# Nanobody design review: a MazF family toxin

The target was the MazF family toxin component of a toxin-antitoxin system from *Lentilactobacillus kisonensis*.

Target sequence: MTASMKKNDVGLAYVEFDDGSGGKRRPVLIVEDRGSYYATFSITTKFSSKSKRIQSIYFEIHEWAASGLRRPSWIDVGHVVRLEKTIKIQYIGKLQINDAQRFLKFLKEHYPNNIES

Starting nanobody, numbered sequentially along the chain: QVQLVETGGGLVQPGGSLKLSCAASGSNVRLYQWGWYRQAPGKQRELVATMYLDGSTKSEDSVKGRFTISRDNAKNTVYLQMNSLKPEDTAVYYCNAIRYGITLQEYWGQGTQVTVSS

Modelled complex:
């Protein structure tokens, strides 16, 4: 039995590629405990190769090393991954306070509760 | 309030096809991540297909190559094309919309029954 993950924890989990061609272990940000699963965002180091549209939904982590990440990293808010609690997630750190505050502001500005553009 | 209504279920023979529709109201389908889930009697609900915010899609292994999620932004509708249906695909199918803003926003439809039997 592993300790439960909490909002803004950073963990390592196996995440399949979108096209179903396989997967790899990659960092995820825990967003919410939904009872039977964790809702998470994928964390990626691949920003510069993405289109401008995709880049606009990536959030840059400034204090990535303090959060347990080994390279400059972005939170991809366009990919919610549901991780069943039977899947092992290795805790590696958590989003630092300044980044967490910036992330909340980013979400408010880019994904308001009123959805009309 | 976002409301989701599934249609298109029914009785179909093995090898047949169905196209499920999920009509959304109260919001724009392009702003959400979409999923189709199914639940057979006595089984846990399972995810079968996902459409991410960037438009990319994934079909789960149990239905890979047979089911395809798509959407029509103009009709504000998400679809599940189901081909080569098998008796084990018999279930209630639910569409799901999820979006993160300040809080998690998650919506479910009431479901539509798909029955595959001879």

All structures were modelled, and every gain, loss or tie in binding was computed rather than measured.

## The target's Y111 and V80

R99->W, in CDR3, was predicted to leave binding about the same. The arginine had rested against target Y111 and hydrogen-bonded to the backbone of P112, whereas tryptophan lay against N114 and I115. One set of contacts apparently offset the other, and the starting design remained the parent.

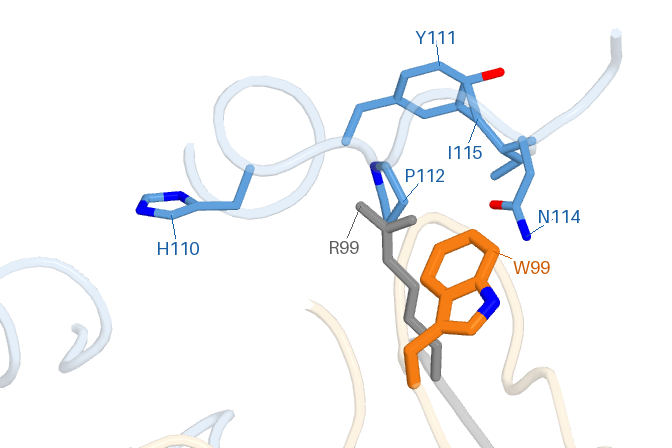
R99->W near target Y111, P112, N114 and I115, with the old side chain gray, the new one orange and target residues blue. Dashes in these pictures mark polar contacts in a single prediction; a bond that most other predictions lack is treated as absent in the text.

Q33->L, in CDR1, was predicted to destabilize the complex severely. Glutamine had touched target V80 and hydrogen-bonded to its backbone, a bond that leucine's side chain cannot make. The mutant could not be placed reliably on the target.

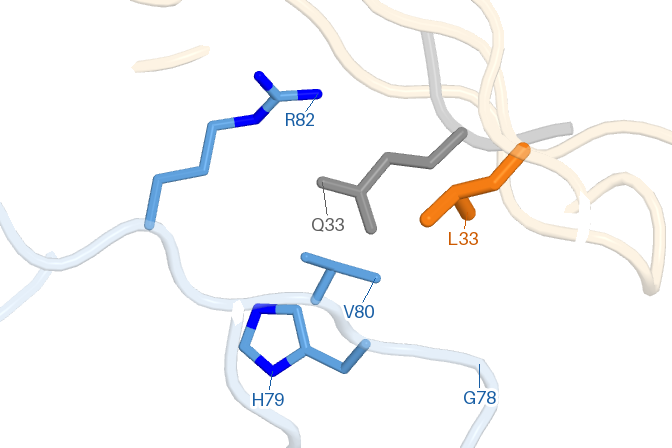
Q33->L near target G78, H79, V80 and R82.

With Q33->F, the nanobody was expected to be a much weaker binder. An aromatic ring offered more surface but no amide for the target's V80 backbone, and no dependable model of the complex emerged.

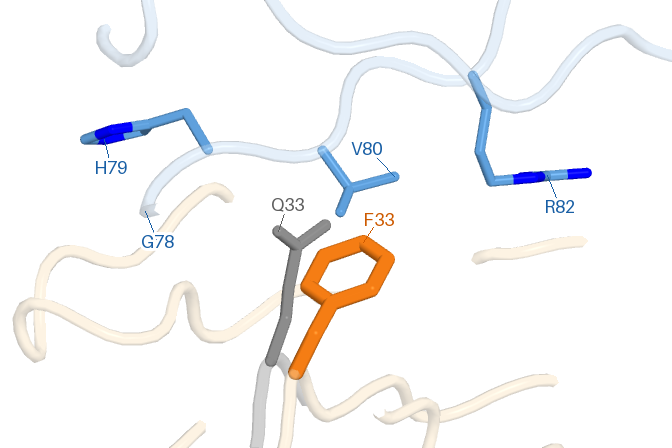
Q33->F near target G78, H79, V80 and R82.

Q33->I was expected to hurt badly, and the binding geometry was again uncertain. Nonpolar side chains of differing shapes had fared alike, suggesting that the missing hydrogen bond mattered. The parent kept Q33.

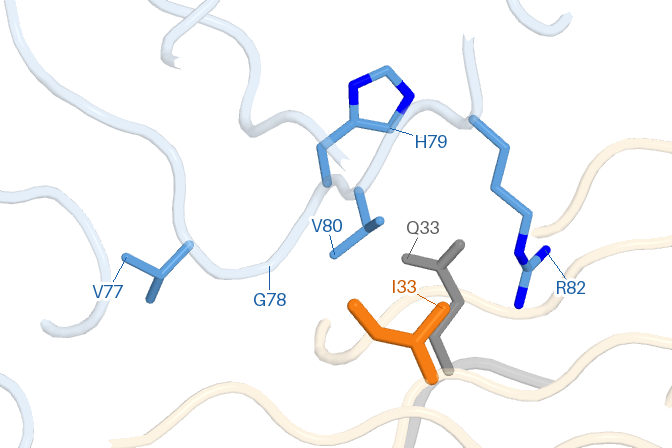
Q33->I near target V77, G78, H79, V80 and R82.

## CDR1 and CDR3 along the target's C-terminal region

The L31->I/G101->V mutant was predicted to bind more tightly and became the parent. In CDR3, G101 had only grazed target L107 and Y111, while valine settled against Y111. In CDR1, L31 had lacked a steady contact, and isoleucine just brushed target I115 and E116.

CDR2 also shifted: D54 gained a backbone hydrogen bond to target R53, while Y52 and S56 lost target D18 and K58 lost its contact with the target. Covering the Y111 ring with a nonpolar group was a plausible benefit, but neither substitution was tested alone.

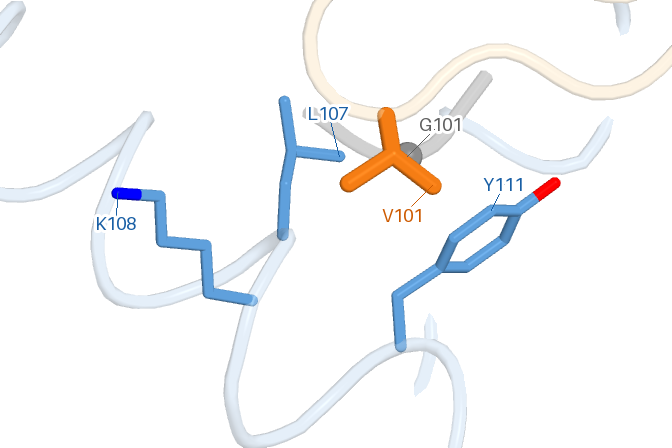
G101->V near target L107, K108 and Y111.

R30->P/Y100->L was predicted to destabilize the complex. In CDR3, Y100 had spanned target V31, F41 and L107, of which leucine retained only F41. CDR1 position 30 made only glancing contacts before and after. New contacts from binder Y32 to target V77 and from binder L104 to target V80 did not compensate. Poorer coverage of the hydrophobic patch may have been responsible, although proline could also have constrained CDR1.

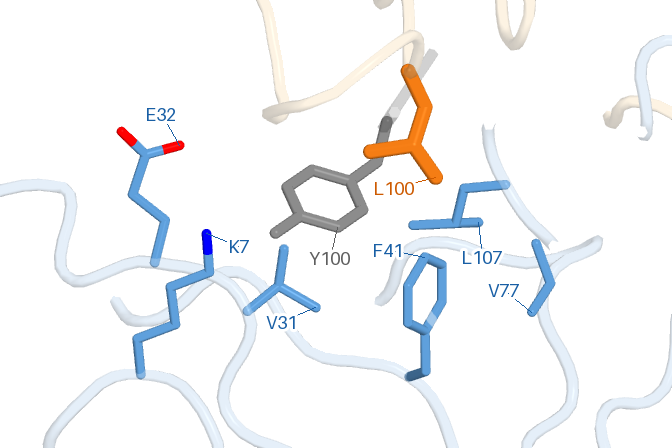
Y100->L near target K7, V31, F41 and L107.

For I98->Q/Y100->W, the prediction was far weaker binding. The parent's I98, in CDR3, had leaned on target V80, and Y100 had covered the V31, F41 and L107 patch. The mutant gave no trustworthy structure, so any harm from polar glutamine could not be separated from that of a bulkier ring.

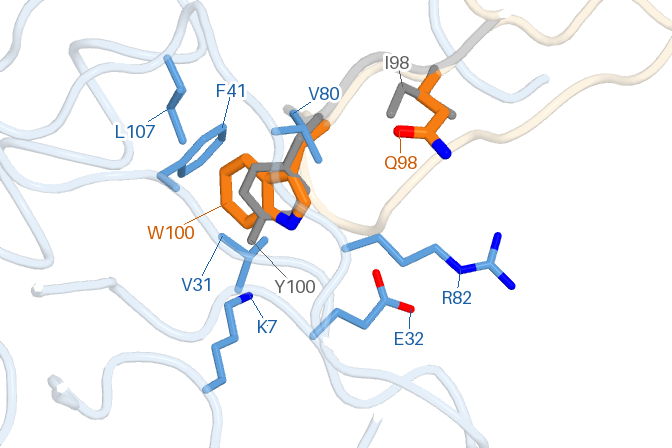
I98->Q/Y100->W near target V31, F41, V80, R82 and L107.

## The target's D76 to R82 segment and the V31 patch

Y52->R, in CDR2, was predicted to stabilize the complex and was carried forward. Tyrosine had lain against target H79, while arginine formed a salt bridge with D76 and touched G78. Binder Q33 picked up target H79, binder D54 reached target I57, and binder V101 reached target K108. A long, positive side chain seemed well suited to this polar site with an acid nearby.

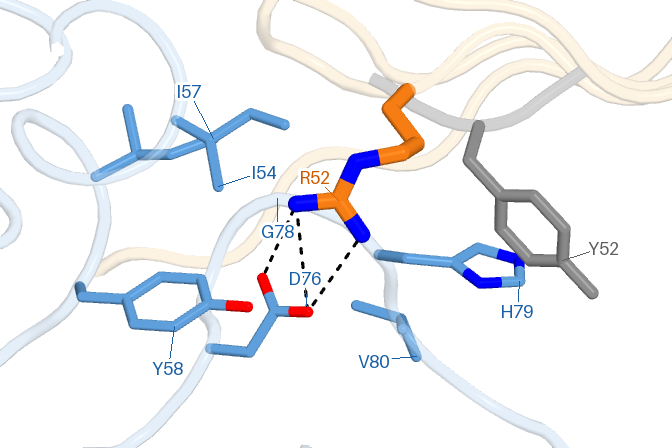
Y52->R near target D76, G78 and H79.

I98->Y/I102->V was expected to yield a much weaker binder. Tyrosine kept the contact with target V80 and added hydrogen bonds to target Y37 and R82. At the neighbouring stretch of CDR3, however, I102's backbone hydrogen bond to target K7 disappeared, leaving valine only skimming the surface, and binder L104 lost target A39. CDR3 may have been displaced, though the contacts did not fully explain so large a loss.

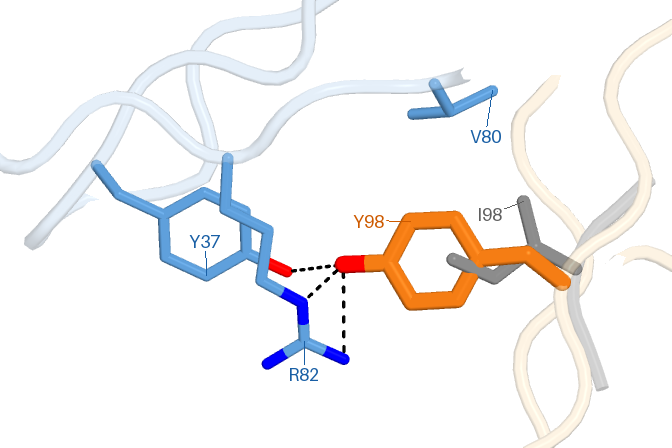
I98->Y near target Y37, V80 and R82.

Q33->L, now in the R52 parent, was predicted to bind far more weakly. Leucine sat against target G78, H79 and V80, but the hydrogen bond to the V80 backbone was gone. In CDR3, V101 lost target L107, and L104 lost target A39 and V80. Nonpolar contact apparently could not replace a directional bond that helped position the nanobody.

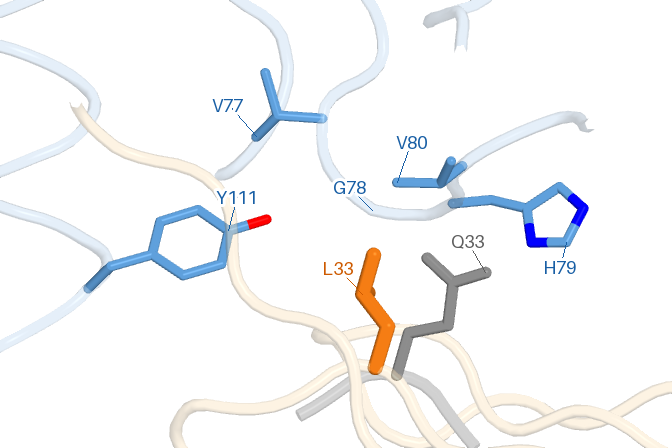
Q33->L near target G78, H79 and V80.

Y100->G was expected to hurt. In this parent, tyrosine had hydrogen-bonded to target K7 as well as covering V31, F41 and L107, and glycine kept only faint contact with F41 and L107. Binder V101 also lost target K108, although binder D61 and I102 gained contacts. This single substitution supported a role for the tyrosine itself, with its ring on the hydrophobic patch and a polar group available to the lysine.

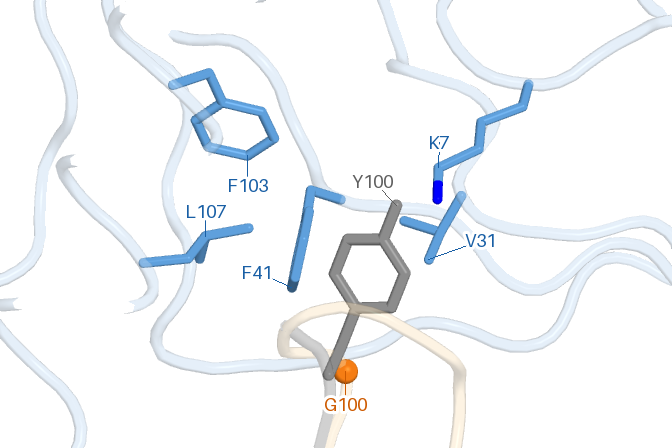
Y100->G near target K7, V31, F41 and L107.

## Around the target's G78 and R53

L53->F, in CDR2, was predicted to give a weaker binder. The backbone-to-backbone hydrogen bond and the contact with target G78 survived, but phenylalanine lost leucine's contact with Y111. Binder L104 also left target A39 and V80, while binder D54 gained contact with target R53. The rigid ring probably fitted less well between G78 and Y111.

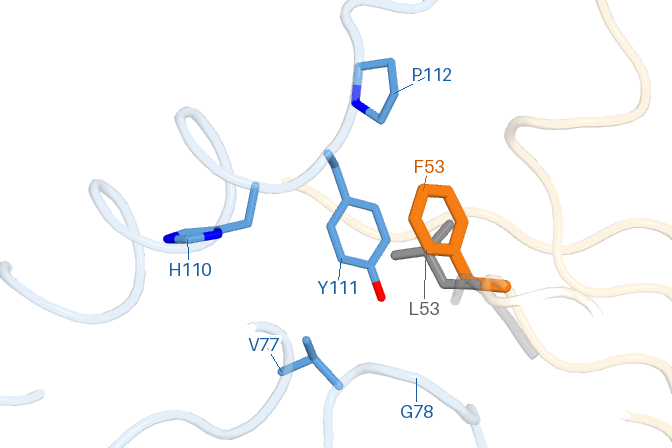
L53->F near target G78 and Y111.

G55->L made no appreciable difference to predicted binding and was not kept. This CDR2 glycine had scarcely reached target R53, whereas leucine lay against it, and binder D54 gained target I54. The position seemed to have room for a side chain without profiting from this one.

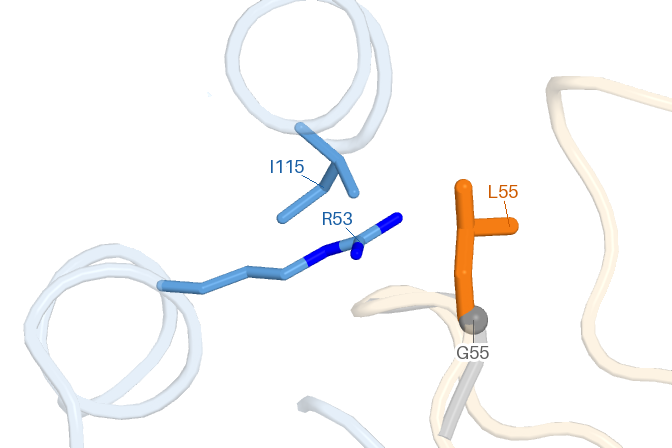
G55->L near target R53 and I115.

L53->I/Y100->R was predicted to destabilize the complex greatly. Isoleucine kept the backbone bond to target G78 and the contact with Y111, but no longer nestled against G78. Arginine still touched target V31 and L107, but lost F41 and replaced the hydrogen bond to K7 with a nearby like charge. Binder V101 lost target L107, and binder L104 lost target V80 and its backbone bond to E32, though it now touched that residue. Charge repulsion was a plausible contributor, but its share was not isolated.

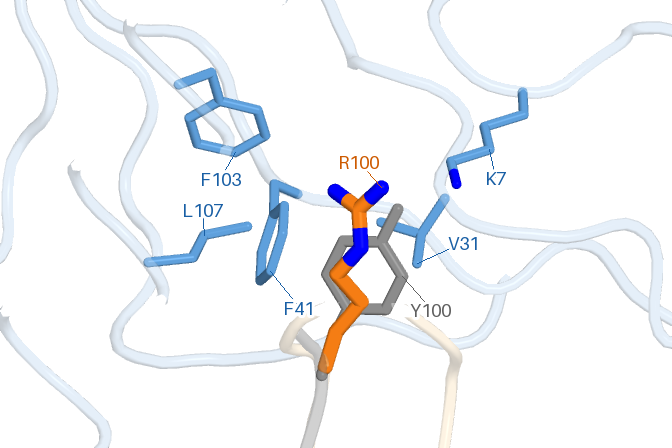
Y100->R near target K7, V31, F41 and L107.

D54->L/I102->S was expected to make a stronger binder and became the parent. Aspartate had formed a salt bridge with target R53 and touched I57. Leucine gave up that bridge, kept the backbone hydrogen bond to R53, and lay against target R53, I54, I57 and I115. Serine preserved position 102's backbone bond to target K7.

Binder R52 meanwhile exchanged its D76 salt bridge and G78 contact for a hydrogen bond to target H79, so that bridge appeared dispensable too. Burying leucine among the isoleucines was a likely benefit, but serine may also have contributed.

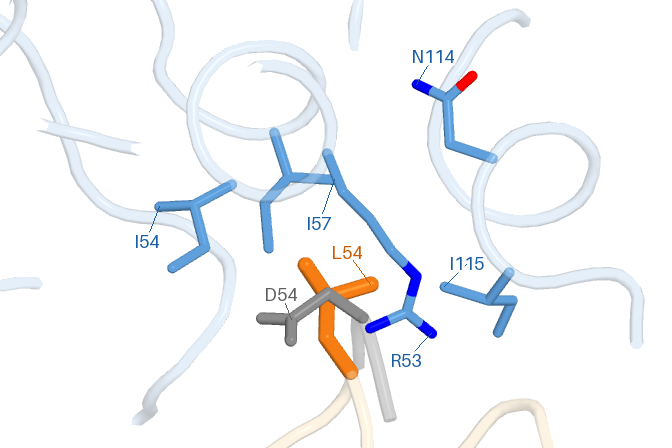
D54->L near target R53, I54, I57 and I115.

The Q33->W/V101->M mutant was predicted to bind much more weakly. Tryptophan touched target F41, V77, G78 and V80 and hydrogen-bonded to the G78 backbone, but lost H79 and the V80 backbone bond. Methionine kept target K108 and Y111 but lost L107. Binder R30, I98 and Y100 also lost interactions with target E116, V80 and K7, respectively. The outcome matched the other Q33 mutants, although methionine may have shared the cost.

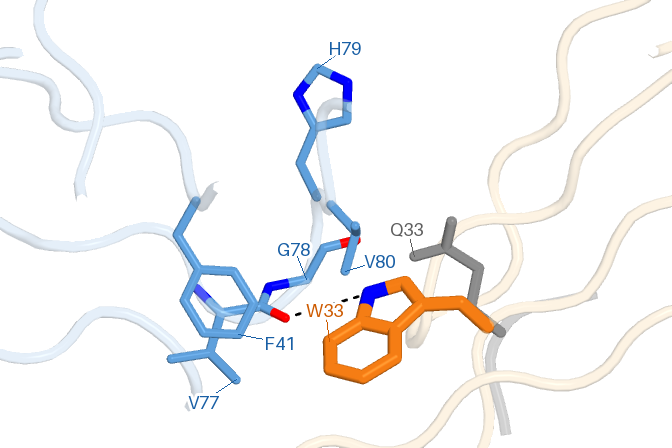
Q33->W near target F41, V77, G78, H79 and V80.

## The whole interface

The best design carried L31->I/Y52->R/D54->L/G101->V/I102->S. It was predicted to bind far more tightly than the starting nanobody, with moderate confidence in the modelled interface.

Final sequence: QVQLVETGGGLVQPGGSLKLSCAASGSNVRIYQWGWYRQAPGKQRELVATMRLLGSTKSEDSVKGRFTISRDNAKNTVYLQMNSLKPEDTAVYYCNAIRYVSTLQEYWGQGTQVTVSS

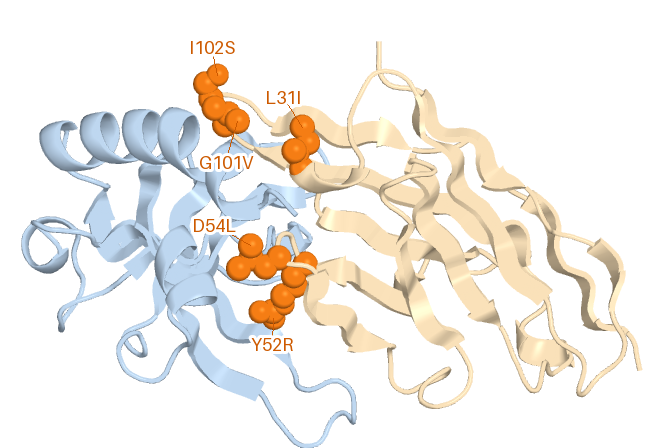
The final complex, with the target pale blue, the binder pale orange and side chains that differ from the start as orange spheres.

The predictions favored a binder that paired specific hydrogen bonds with well-fitted nonpolar side chains. Single substitutions supported glutamine at binder position 33 for the target's V80 backbone, tyrosine at 100 for K7 and the V31, F41 and L107 patch, arginine at 52 near D76 and H79, and leucine at 53 between G78 and Y111.

Support came only from paired substitutions for leucine at 54 among the target's isoleucines, valine at 101 against its L107 to Y111 helix, isoleucine at 31, serine at 102 and keeping isoleucine at 98. Binder Y37, N96 and E106 made polar contacts with target R82 in the final model but were never varied. Positions 55 and 99 each tolerated a bulky replacement without predicted gain.

The predictions argued against hydrophobic replacements for Q33, removing the Y100 side chain and putting phenylalanine at 53, and less directly against a positive charge beside target K7 or losing the backbone bond to it.